Mutating an antibody Fv against 5-hydroxyisourate hydrolase

The target is 5-hydroxyisourate hydrolase: MSTLSTHILDISTGRPAQGVKIALEREGALVARGVTDDNGRIGELGAGTLAPGRYRLCAEIGEWFAASGRETLYLSAQIDFVIREAAGEHYHLPFLISPGGWSTYRGS

The starting Fv, with heavy (H:) and light (L:) chains each numbered sequentially: VH: QVQLQESGPGLVKPSQTLSLTCSFSGFSLSTSGTGIGWIRQPSGKGLEWLAHINPNGVTFYNPSLKSRLTISKDTSKNQVSLKITSVTAADTAVYFCAHQRGSYYYFDYWGQGTLVTVSS VL: DIQMTQSTSSLSASVGDRVTITCRASQSKYDFLNWYQQKPGKAVKLLIYYDDKLQSGVPSRFSGSGSGTDYTLTISSLQQEDFATYFCQQEYGALYTFGQGTKLEIK

Backbone model:
């Protein structure tokens, strides 16, 4: 069984994004939720065990920027990924966000 | 230690403006991560959120009351105020201010409340 | 429209009972549910945040659970000091909504 973490950095300020709402879906069904901590992190999303399958990690960045009075076109940022059958790994999928864009990469 | 205290007029006549003040200690409005909300409770009834002000000064209001509400902060006095215009008997309630940490979506510390009665 | 419903306005129980209080809330993947306790003449106290996380200083006999639209607050062994009114609360789009409250009374 696999585990997942995330980290959200506001690259327009260079600071971690505290208070971003996160949802994880497997095959279209919600399986875990969280809110980023003071360091912009969720250390383990889900109850510590994720089955193989197709996943979507969703960050509600639009509302987060609006709470600080910043405009953005983006409602959410979403990462579609797969957990393979025999992996048994930890996945770290960070978001780099700004009002004008966002990106991700597979971290460690 | 976070502490909040509401103050208000006690009695207000209909059609007047109700002004409330939240004074607090154990944190500073000038530091990041502090929001303040206002919630009221009519006698024998539930809690009704009115407004809050985020650490960056962005304000949010209950849509049903928005035209009558103004929330503001005074960082030099470490206070947050709420004004409610054109009051009626329906505005009679205990008024609470409450602390909100950062963009966290709950109120972790509340004041004791202050009763405001609207009566002619 | 988000409406929160606590289906029971009043509930009677005895010390030592296991008590559950329910709240029906909106279904959204981002709408976390919180629980508060209010005693007459006292400040409101946060008990549970983000569905199931226990606030610091709250006894472990309190727990939260649920997902989607149906949430519960459980008191595993009721104590004398737990007789109070309990509110659920949800945030949606920077707007805050409270349930109507459930008053827990001595049987």
């Amino acid at each position: 069984m696999s585990t997942l973490s995330t980290h959200i950095l506001d690259i327009s300020t260079g600071r971690p994004a505290q208070g971003v709402k996160i949802a994880l879906e497997r095959e279209g069904a919600l399986v875990a939720r969280g809110v980023t901590d003071d360091n912009g992190r969720i250390g383990e999303l889900g109850a510590g065990t994720l089955a193989p399958g197709r996943y979507r990690l969703c960050a509600e960045i639009g509302e987060w920027f609006a709470a600080s009075g910043r405009e953005t076109l983006y409602l959410s940022a979403q990462i579609d990924f797969v957990i393979r059958e025999a992996a048994g790994e930890h996945y770290h999928l960070p978001f780099l966000i700004s009002p004008g864009g966002w990106s991700t990469y597979r971290g460690s | 230690q976070v502490q909040l205290q509401e103050s208000g007029p006690g009695l207000v006549k209909p059609s007047q403006t109700l002004s409330l003040t939240c004074s607090f200690s154990g944190f500073s409005l000038s530091t990041s991560g502090t929001g303040i909300g206002w919630i009221r409770q009519p006698s024998g009834k539930g809690l009704e959120w009115l407004a809050h002000i985020n650490p960056n000064g962005v304000t949010f209001y209950n849509p049903s009351l928005k035209s009558r509400l103004t929330i503001s902060k005074d960082t030099s006095k470490n206070q947050v105020s709420l004004k409610i215009t054109s009051v009626t008997a329906a505005d009679t309630a205990v008024y609470f201010c409450a602390h909100q940490r950062g963009s966290y979506y709950y109120f972790d510390y509340w004041g004791q409340g202050t009763l405001v009665t609207v009566s002619s | 429209d988000i409406q929160m419903t606590q289906s029971t306005s009043s509930l009677s129980a005895s010390v030592g009972d296991r008590v559950t209080i329910t709240c029906r809330a909106s279904q959204s993947k981002y709408d976390f549910l919180n629980w508060y306790q209010q005693k007459p003449g006292k400040a409101v106290k946060l008990l549970i945040y983000y569905d199931d996380k226990l606030q610091s200083g709250v006894p472990s006999r309190f727990s939260g659970s649920g997902s989607g639209t149906d949430y519960t607050l459980t008191i595993s062994s009721l104590q004398q000091e737990d007789f109070a009114t309990y509110f659920c609360q949800q945030e949606y789009g920077a707007l805050y909504t409270f349930g109507q409250g459930t008053k827990l009374e001595i049987k």

Every structure and verdict on binding here is predicted from a modeled interface, not measured.

1. Mutating L:phenylalanine 32 to tryptophan and L:tyrosine 50 to isoleucine puts the design far behind the starting Fv in the prediction. Originally, L:Phe32 rests against target Lys21, Arg33, Gly34 and Val35, and L:Tyr50 also leans on Val35. The variant cannot be placed reliably on the target. A larger ring may not fit at position 32, though either mutation could be responsible.

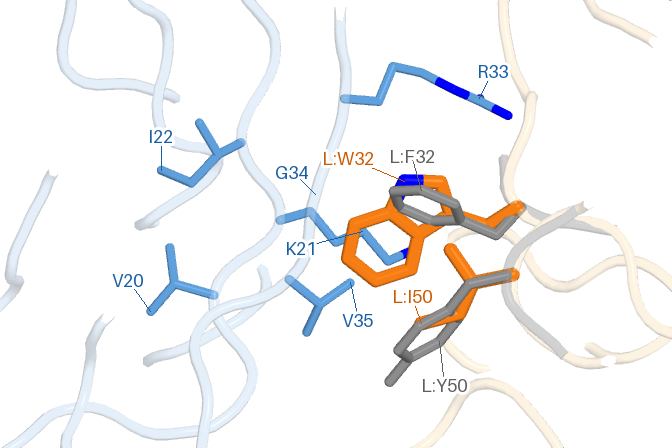
L:phenylalanine 32 to tryptophan and L:tyrosine 50 to isoleucine, overlaid on the earlier pose, with old side chains gray, new ones orange and target residues, including Lys21, Arg33 and Val35, blue. These views use one predicted model apiece and draw its polar contacts as dashes; the text follows the consensus of the predictions, so the two can differ.

2. This design changes H:asparagine 56 to phenylalanine, H:tyrosine 105 to arginine and L:tyrosine 50 to glutamate, and comes out far behind the start. H:Asn56 had met target Ser68, and L:Tyr50 target Val35, while H:Tyr105 hydrogen-bonded to the backbone of target Gly19 and lay against Lys21. No dependable complex emerges. Arginine beside a lysine and a carboxylate beside a valine are both plausible liabilities.

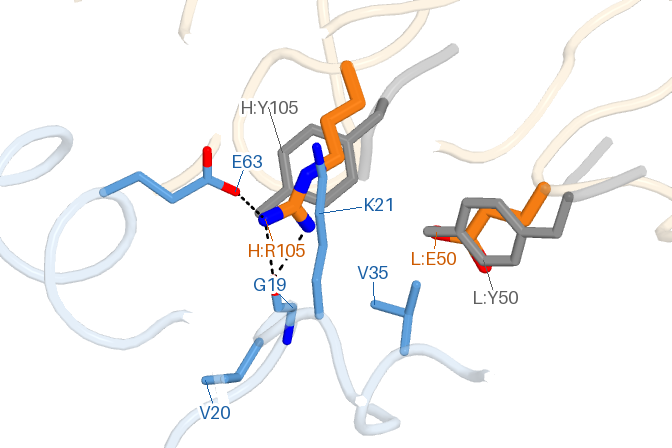
H:tyrosine 105 to arginine and L:tyrosine 50 to glutamate, near target Gly19, Lys21 and Val35.

3. With H:arginine 101 to glycine and L:lysine 29 to arginine, the prediction falls far behind the start. H:Arg101 had formed a salt bridge with target Asp38. L:Lys29 had formed one with target Glu25, while lying along Ala23 and Leu30 and making a backbone hydrogen bond to Arg33. Glycine cannot keep a salt bridge, and arginine keeps the charge in a different shape, but the variant's placement is too uncertain to show which matters.

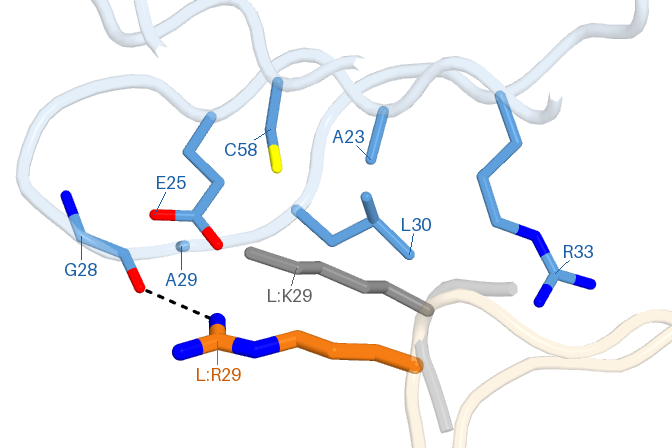
L:lysine 29 to arginine, among target Ala23, Glu25, Leu30 and Arg33.

4. Changing H:tyrosine 105 to leucine and L:tyrosine 50 to phenylalanine leaves the design far behind the start. The model finds no convincing way to dock it. Leucine has no hydroxyl to offer the backbone of target Gly19, whereas phenylalanine retains a ring for target Val35. That suggests position 105 is the costlier change, although neither is tested alone.

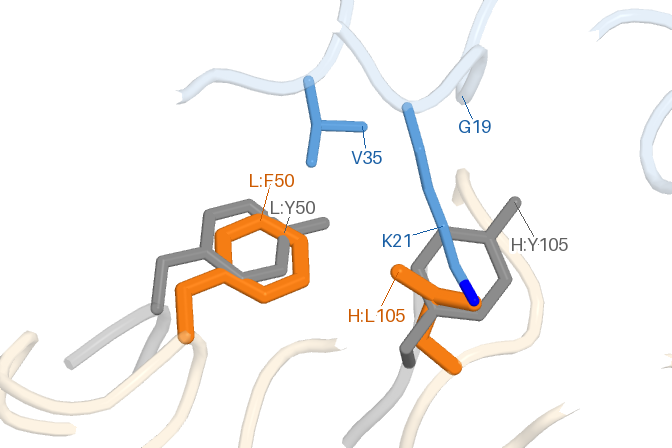
H:tyrosine 105 to leucine and L:tyrosine 50 to phenylalanine, beside target Gly19, Lys21 and Val35.

5. The design pairing H:asparagine 56 to glycine with L:tyrosine 92 to phenylalanine comes out behind the start. H:Gly56 gives up the contact with target Ser68, while L:Phe92 only grazes target Glu63, where tyrosine had no lasting contact. Elsewhere, H:Val58 leaves target Ala67, and H:Ser103 loses its backbone hydrogen bond to target Gln18. A looser heavy-chain fit may explain the result.

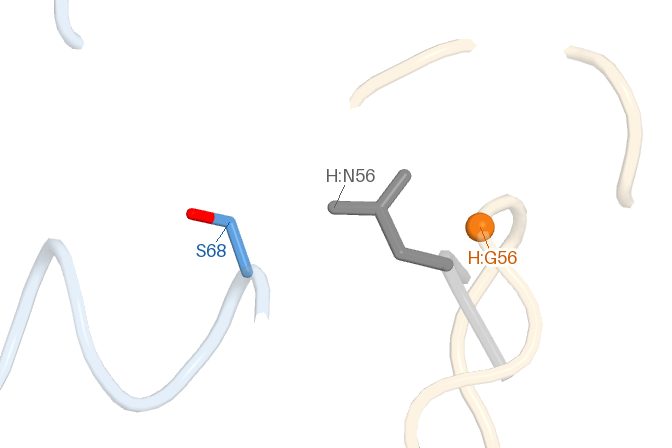
H:asparagine 56 to glycine, next to target Ser68.

6. Mutating H:valine 58 to tryptophan and L:glutamate 91 to tyrosine sets the prediction far behind the start. H:Val58 had fitted against Ala67 and Ser68 at the end of a target helix, and L:Glu91 had paired with target Lys21, though close to the like charge of Glu63. With no trustworthy structure for the variant, crowding at the helix and loss of the salt bridge both remain possible causes.

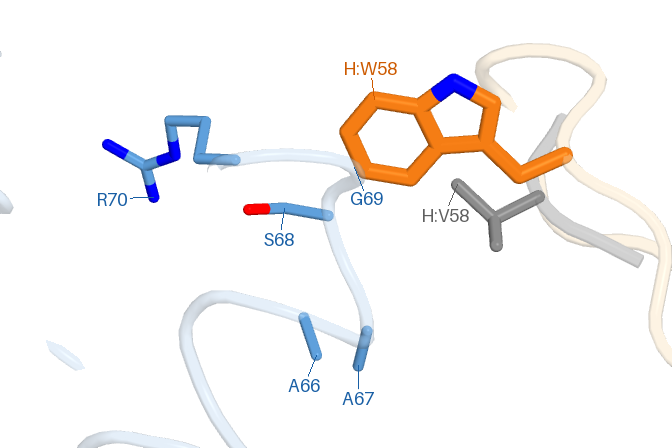
H:valine 58 to tryptophan, overlaid on the earlier pose near target Ala67, Ser68 and Gly69.

7. Together, H:serine 103 to arginine, L:tyrosine 30 to aspartate and L:glycine 93 to alanine come out far behind the start. H:Ser103 had made a backbone hydrogen bond to target Gln18, L:Tyr30 had lain against target Lys21 and Glu60, and L:Gly93 had brushed target Glu63. The new complex is unresolved. Aspartate would replace a ring with negative charge near target Glu60, which may contribute.

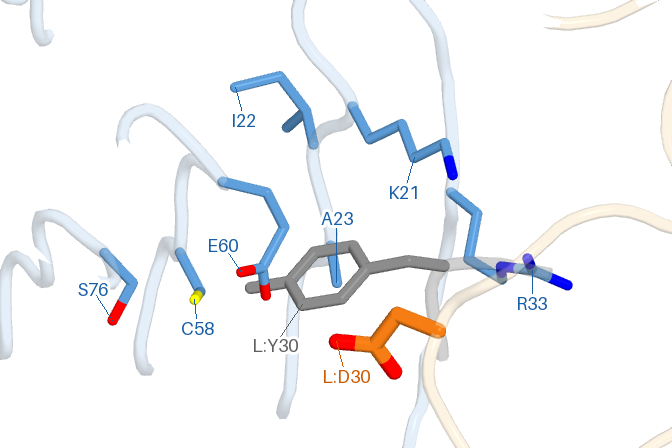
L:tyrosine 30 to aspartate, near target Lys21, Ile22, Ala23 and Glu60.

8. Changing L:tyrosine 30 to phenylalanine and L:tyrosine 92 to lysine brings the design out ahead of the start in the prediction. L:Phe30 keeps a backbone hydrogen bond to target Lys21 and extends its packing from Lys21 and Glu60 to Ile22 and Ala23. Position 92 has no lasting contact before or after, and H:Val58 slips off target Ala67. A nonpolar ring may suit this target strand, but the mutations are not separated here. Both carry forward into the best design so far.

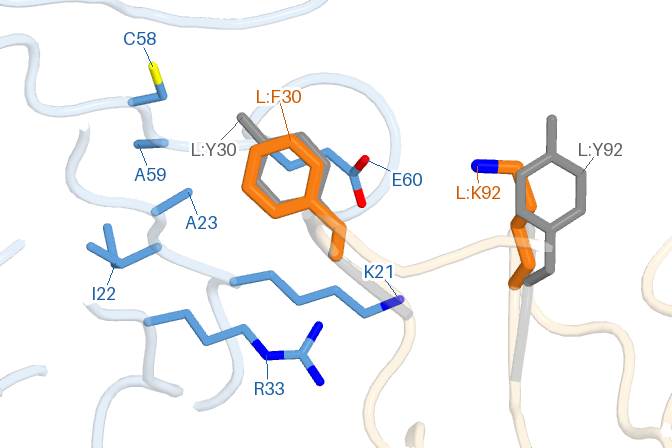
L:tyrosine 30 to phenylalanine and L:tyrosine 92 to lysine, with target Lys21, Ile22, Ala23 and Glu60.

9. With L:lysine 92 to glutamate and L:glycine 93 to arginine, the prediction is about level with the best design so far. Position 92 still does not engage the target. L:Arg93 turns a glancing contact with target Glu63 into packing and a salt bridge, yet the pair brings no clear gain. Surface charge pairs often repay little more than the cost of shedding water. Neither mutation is kept.

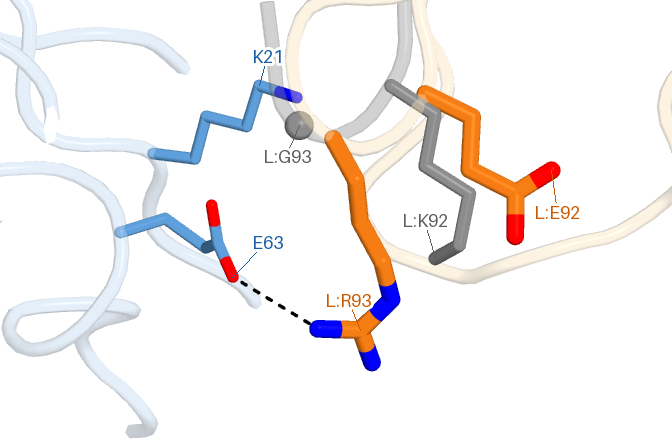
L:glycine 93 to arginine and L:lysine 92 to glutamate, near target Lys21 and Glu63.

10. This design takes H:asparagine 54 to tyrosine and L:lysine 29 to glutamate, and lands far behind the best design so far. H:Tyr54 only skims target Ala67, whose backbone the asparagine had hydrogen-bonded. L:Glu29 still meets target Ala23, but loses the backbone bond to Arg33 and faces Glu25 with a like charge. A backbone bond gained between L:Ala94 and target Glu63 apparently cannot offset these losses.

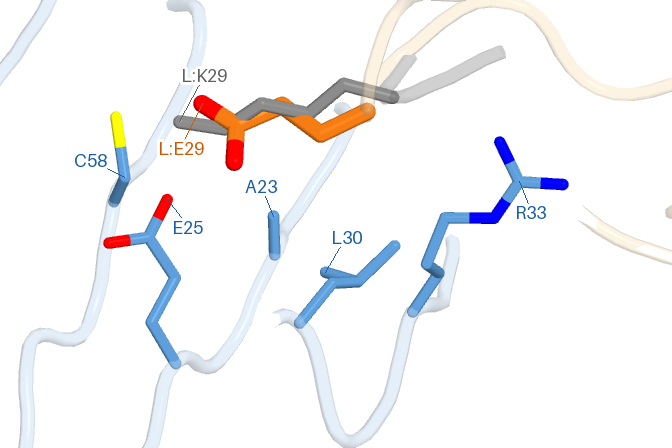
L:lysine 29 to glutamate, beside target Ala23, Glu25 and Arg33.

11. The combination of H:tyrosine 105 to asparagine, L:aspartate 31 to tyrosine and L:phenylalanine 32 to asparagine comes out far behind the best design so far. L:Asp31 had scarcely reached target Arg33, but the rings of H:Tyr105 and L:Phe32 both covered target Lys21 and Val35. Small polar amides probably cannot replace that surface, although the model settles on no arrangement that could confirm it.

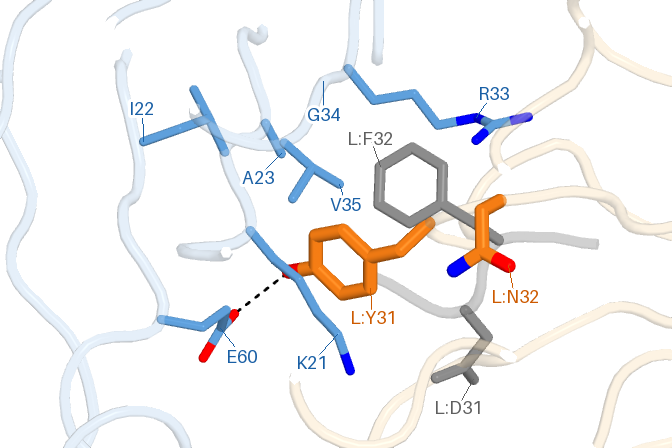
L:aspartate 31 to tyrosine and L:phenylalanine 32 to asparagine, near target Lys21, Arg33 and Val35.

12. Mutating H:phenylalanine 60 to aspartate, H:tyrosine 104 to tryptophan and L:glycine 93 to glutamate drops the prediction far behind the best design so far. There, H:Phe60 sits against target Ala67, while H:Tyr104 and L:Gly93 lightly touch target Gln18 and Glu63, respectively. The variant has no credible docked structure. Lost nonpolar packing, added bulk or an acid near target Glu63 could each be at fault.

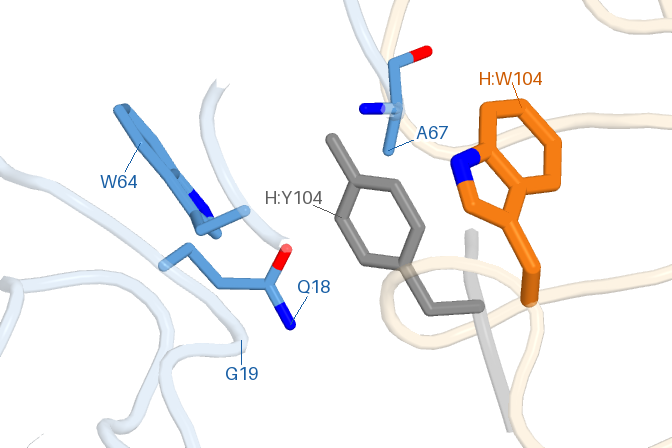
H:tyrosine 104 to tryptophan, with target Gln18, Gly19, Trp64 and Ala67.

13. Changing H:glycine 102 to valine and L:phenylalanine 30 to tyrosine puts this variant behind the best design so far. Position 102 grazes target Gln18 either way. L:Tyr30 keeps the ring's packing and adds target Cys58, but lacks the backbone hydrogen bond to Lys21. Tyrosine made that bond in the starting Fv, so its hydroxyl does not rule the bond out, and H:Val102 may share the blame.

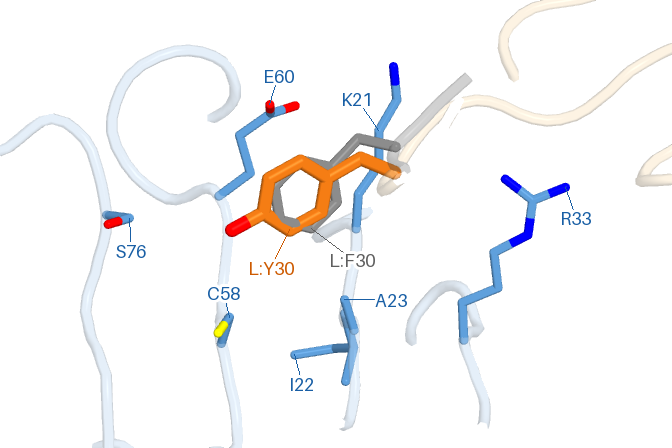
L:phenylalanine 30 to tyrosine, among target Lys21, Ala23, Cys58 and Glu60.

14. With H:asparagine 54 to glutamate and L:lysine 29 to tryptophan, the variant comes out far behind the best design so far. It cannot be positioned with confidence. As in design 10, the mutations replace the hydrogen-bond partner of target Ala67 and the salt-bridge partner of target Glu25. Different substitutes faring so poorly suggests that at least one original side chain matters.

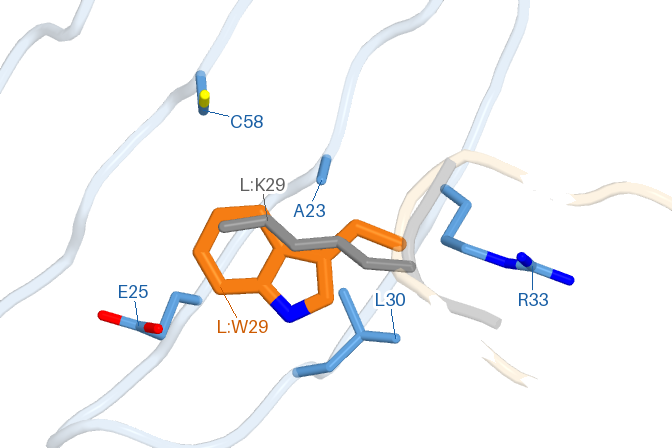
L:lysine 29 to tryptophan, near target Ala23, Glu25, Leu30 and Arg33.

15. Pairing L:lysine 29 to isoleucine with L:phenylalanine 30 to tyrosine leaves the prediction far behind the best design so far. No reliable complex is found. Designs with L:Tyr30 have docked before, so suspicion falls mainly on L:Ile29, which offers carbon surface for target Ala23 but no charge for Glu25.

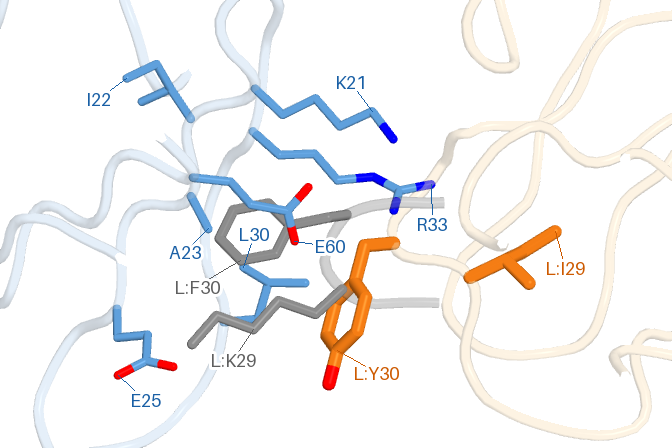
L:phenylalanine 30 to tyrosine and L:lysine 29 to isoleucine, overlaid on the earlier pose near target Lys21, Ala23 and Glu25.

16. Together, H:serine 103 to alanine, H:tyrosine 104 to lysine and L:aspartate 31 to serine come out ahead of the best design so far. H:Ala103 makes a backbone hydrogen bond to target Gln18, which the serine was no longer holding. H:Lys104 and L:Ser31 only brush target Gln18 and Arg33, respectively, like their predecessors. The recovered bond may help, but no single mutation can be credited. All three carry forward.

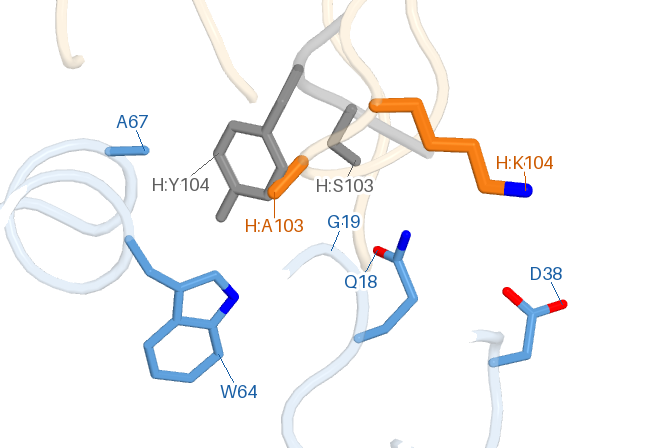
H:serine 103 to alanine and H:tyrosine 104 to lysine, near target Gln18, Gly19 and Asp38.

17. This design changes H:glycine 102 to valine, L:glutamate 91 to serine and L:glycine 93 to aspartate, and falls behind the best design so far. L:Ser91 trades the salt bridge with target Lys21 for a backbone hydrogen bond. L:Asp93 gains a backbone bond to target Glu63 but brings like charge close, and the faint contact at H:Val102 shifts from target Gln18 to Ala67. H:Val58 reaches target Gly69 and L:Ala94 bonds to target Glu63, while L:Lys29 loses its bond to target Arg33. Poorer charge matching may outweigh the gains.

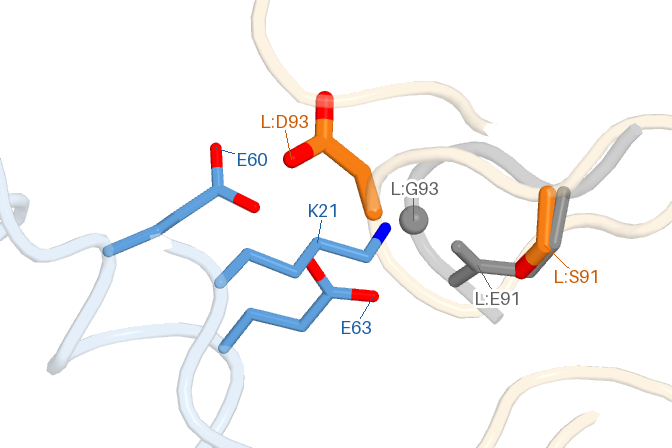
L:glutamate 91 to serine and L:glycine 93 to aspartate, beside target Lys21, Glu60 and Glu63.

18. Mutating H:glycine 35 to alanine and H:alanine 103 to serine moves the prediction ahead of the best design so far. Position 35 has no lasting target contact in either form, and position 103 keeps its backbone hydrogen bond to target Gln18. These contacts do not explain the gain. Both mutations are kept.

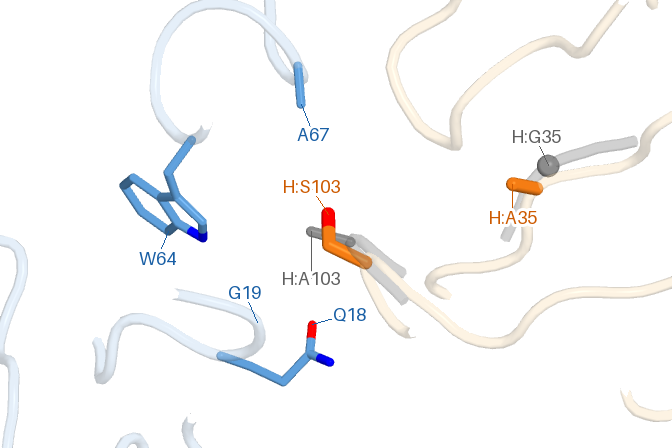
H:alanine 103 to serine and H:glycine 35 to alanine, with target Gln18, Gly19, Trp64 and Ala67.

Design 18 is the best overall, far ahead of the start in the prediction and with a confidently modeled interface. It differs from the start by H:Ala35, H:Lys104, L:Phe30, L:Ser31 and L:Lys92.

Its sequence is: VH: QVQLQESGPGLVKPSQTLSLTCSFSGFSLSTSGTAIGWIRQPSGKGLEWLAHINPNGVTFYNPSLKSRLTISKDTSKNQVSLKITSVTAADTAVYFCAHQRGSKYYFDYWGQGTLVTVSS VL: DIQMTQSTSSLSASVGDRVTITCRASQSKFSFLNWYQQKPGKAVKLLIYYDDKLQSGVPSRFSGSGSGTDYTLTISSLQQEDFATYFCQQEKGALYTFGQGTKLEIK

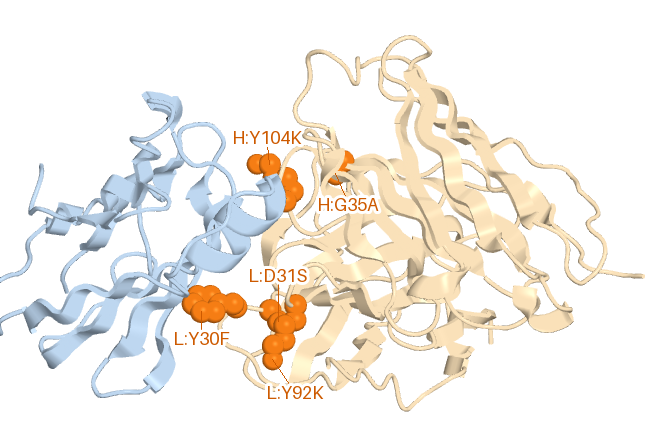
The whole final complex, with the target pale blue, the binder pale orange and side chains that differ from the start as orange spheres.

Against this target, the predictions favor aromatic rings laid over the exposed strands. L:Phe30 covers target Lys21, Ile22 and Ala23, L:Phe32 covers target Arg33, Gly34 and Val35, and L:Tyr50 meets target Val35. H:Tyr105 joins this patch and hydrogen-bonds to the backbone of target Gly19.

Around the rings, they favor complementary charges: L:Lys29 for target Glu25, L:Asp51 for target Arg33, L:Glu91 for target Lys21 and, in the final model, H:Lys104 for target Asp38. Small residues serve where the backbone does the bonding, as with L:Ser28 and L:Ser31 at target Arg33 and H:Ser103 at target Gln18. At the target helix, H:Asn54 and H:Asn56 bond to the backbone of Ala67 and Ser68, with nonpolar support from H:Val58 and H:Phe60.

The predictions argue against replacing L:Lys29, exchanging L:Phe32, L:Tyr50 or H:Tyr105, giving up the charge of L:Glu91, disturbing the residues on the helix, or putting valine in place of H:Gly102. Every design that does so comes out behind, although each carries other mutations too, so the evidence is firmer for these patterns than for any single substitution.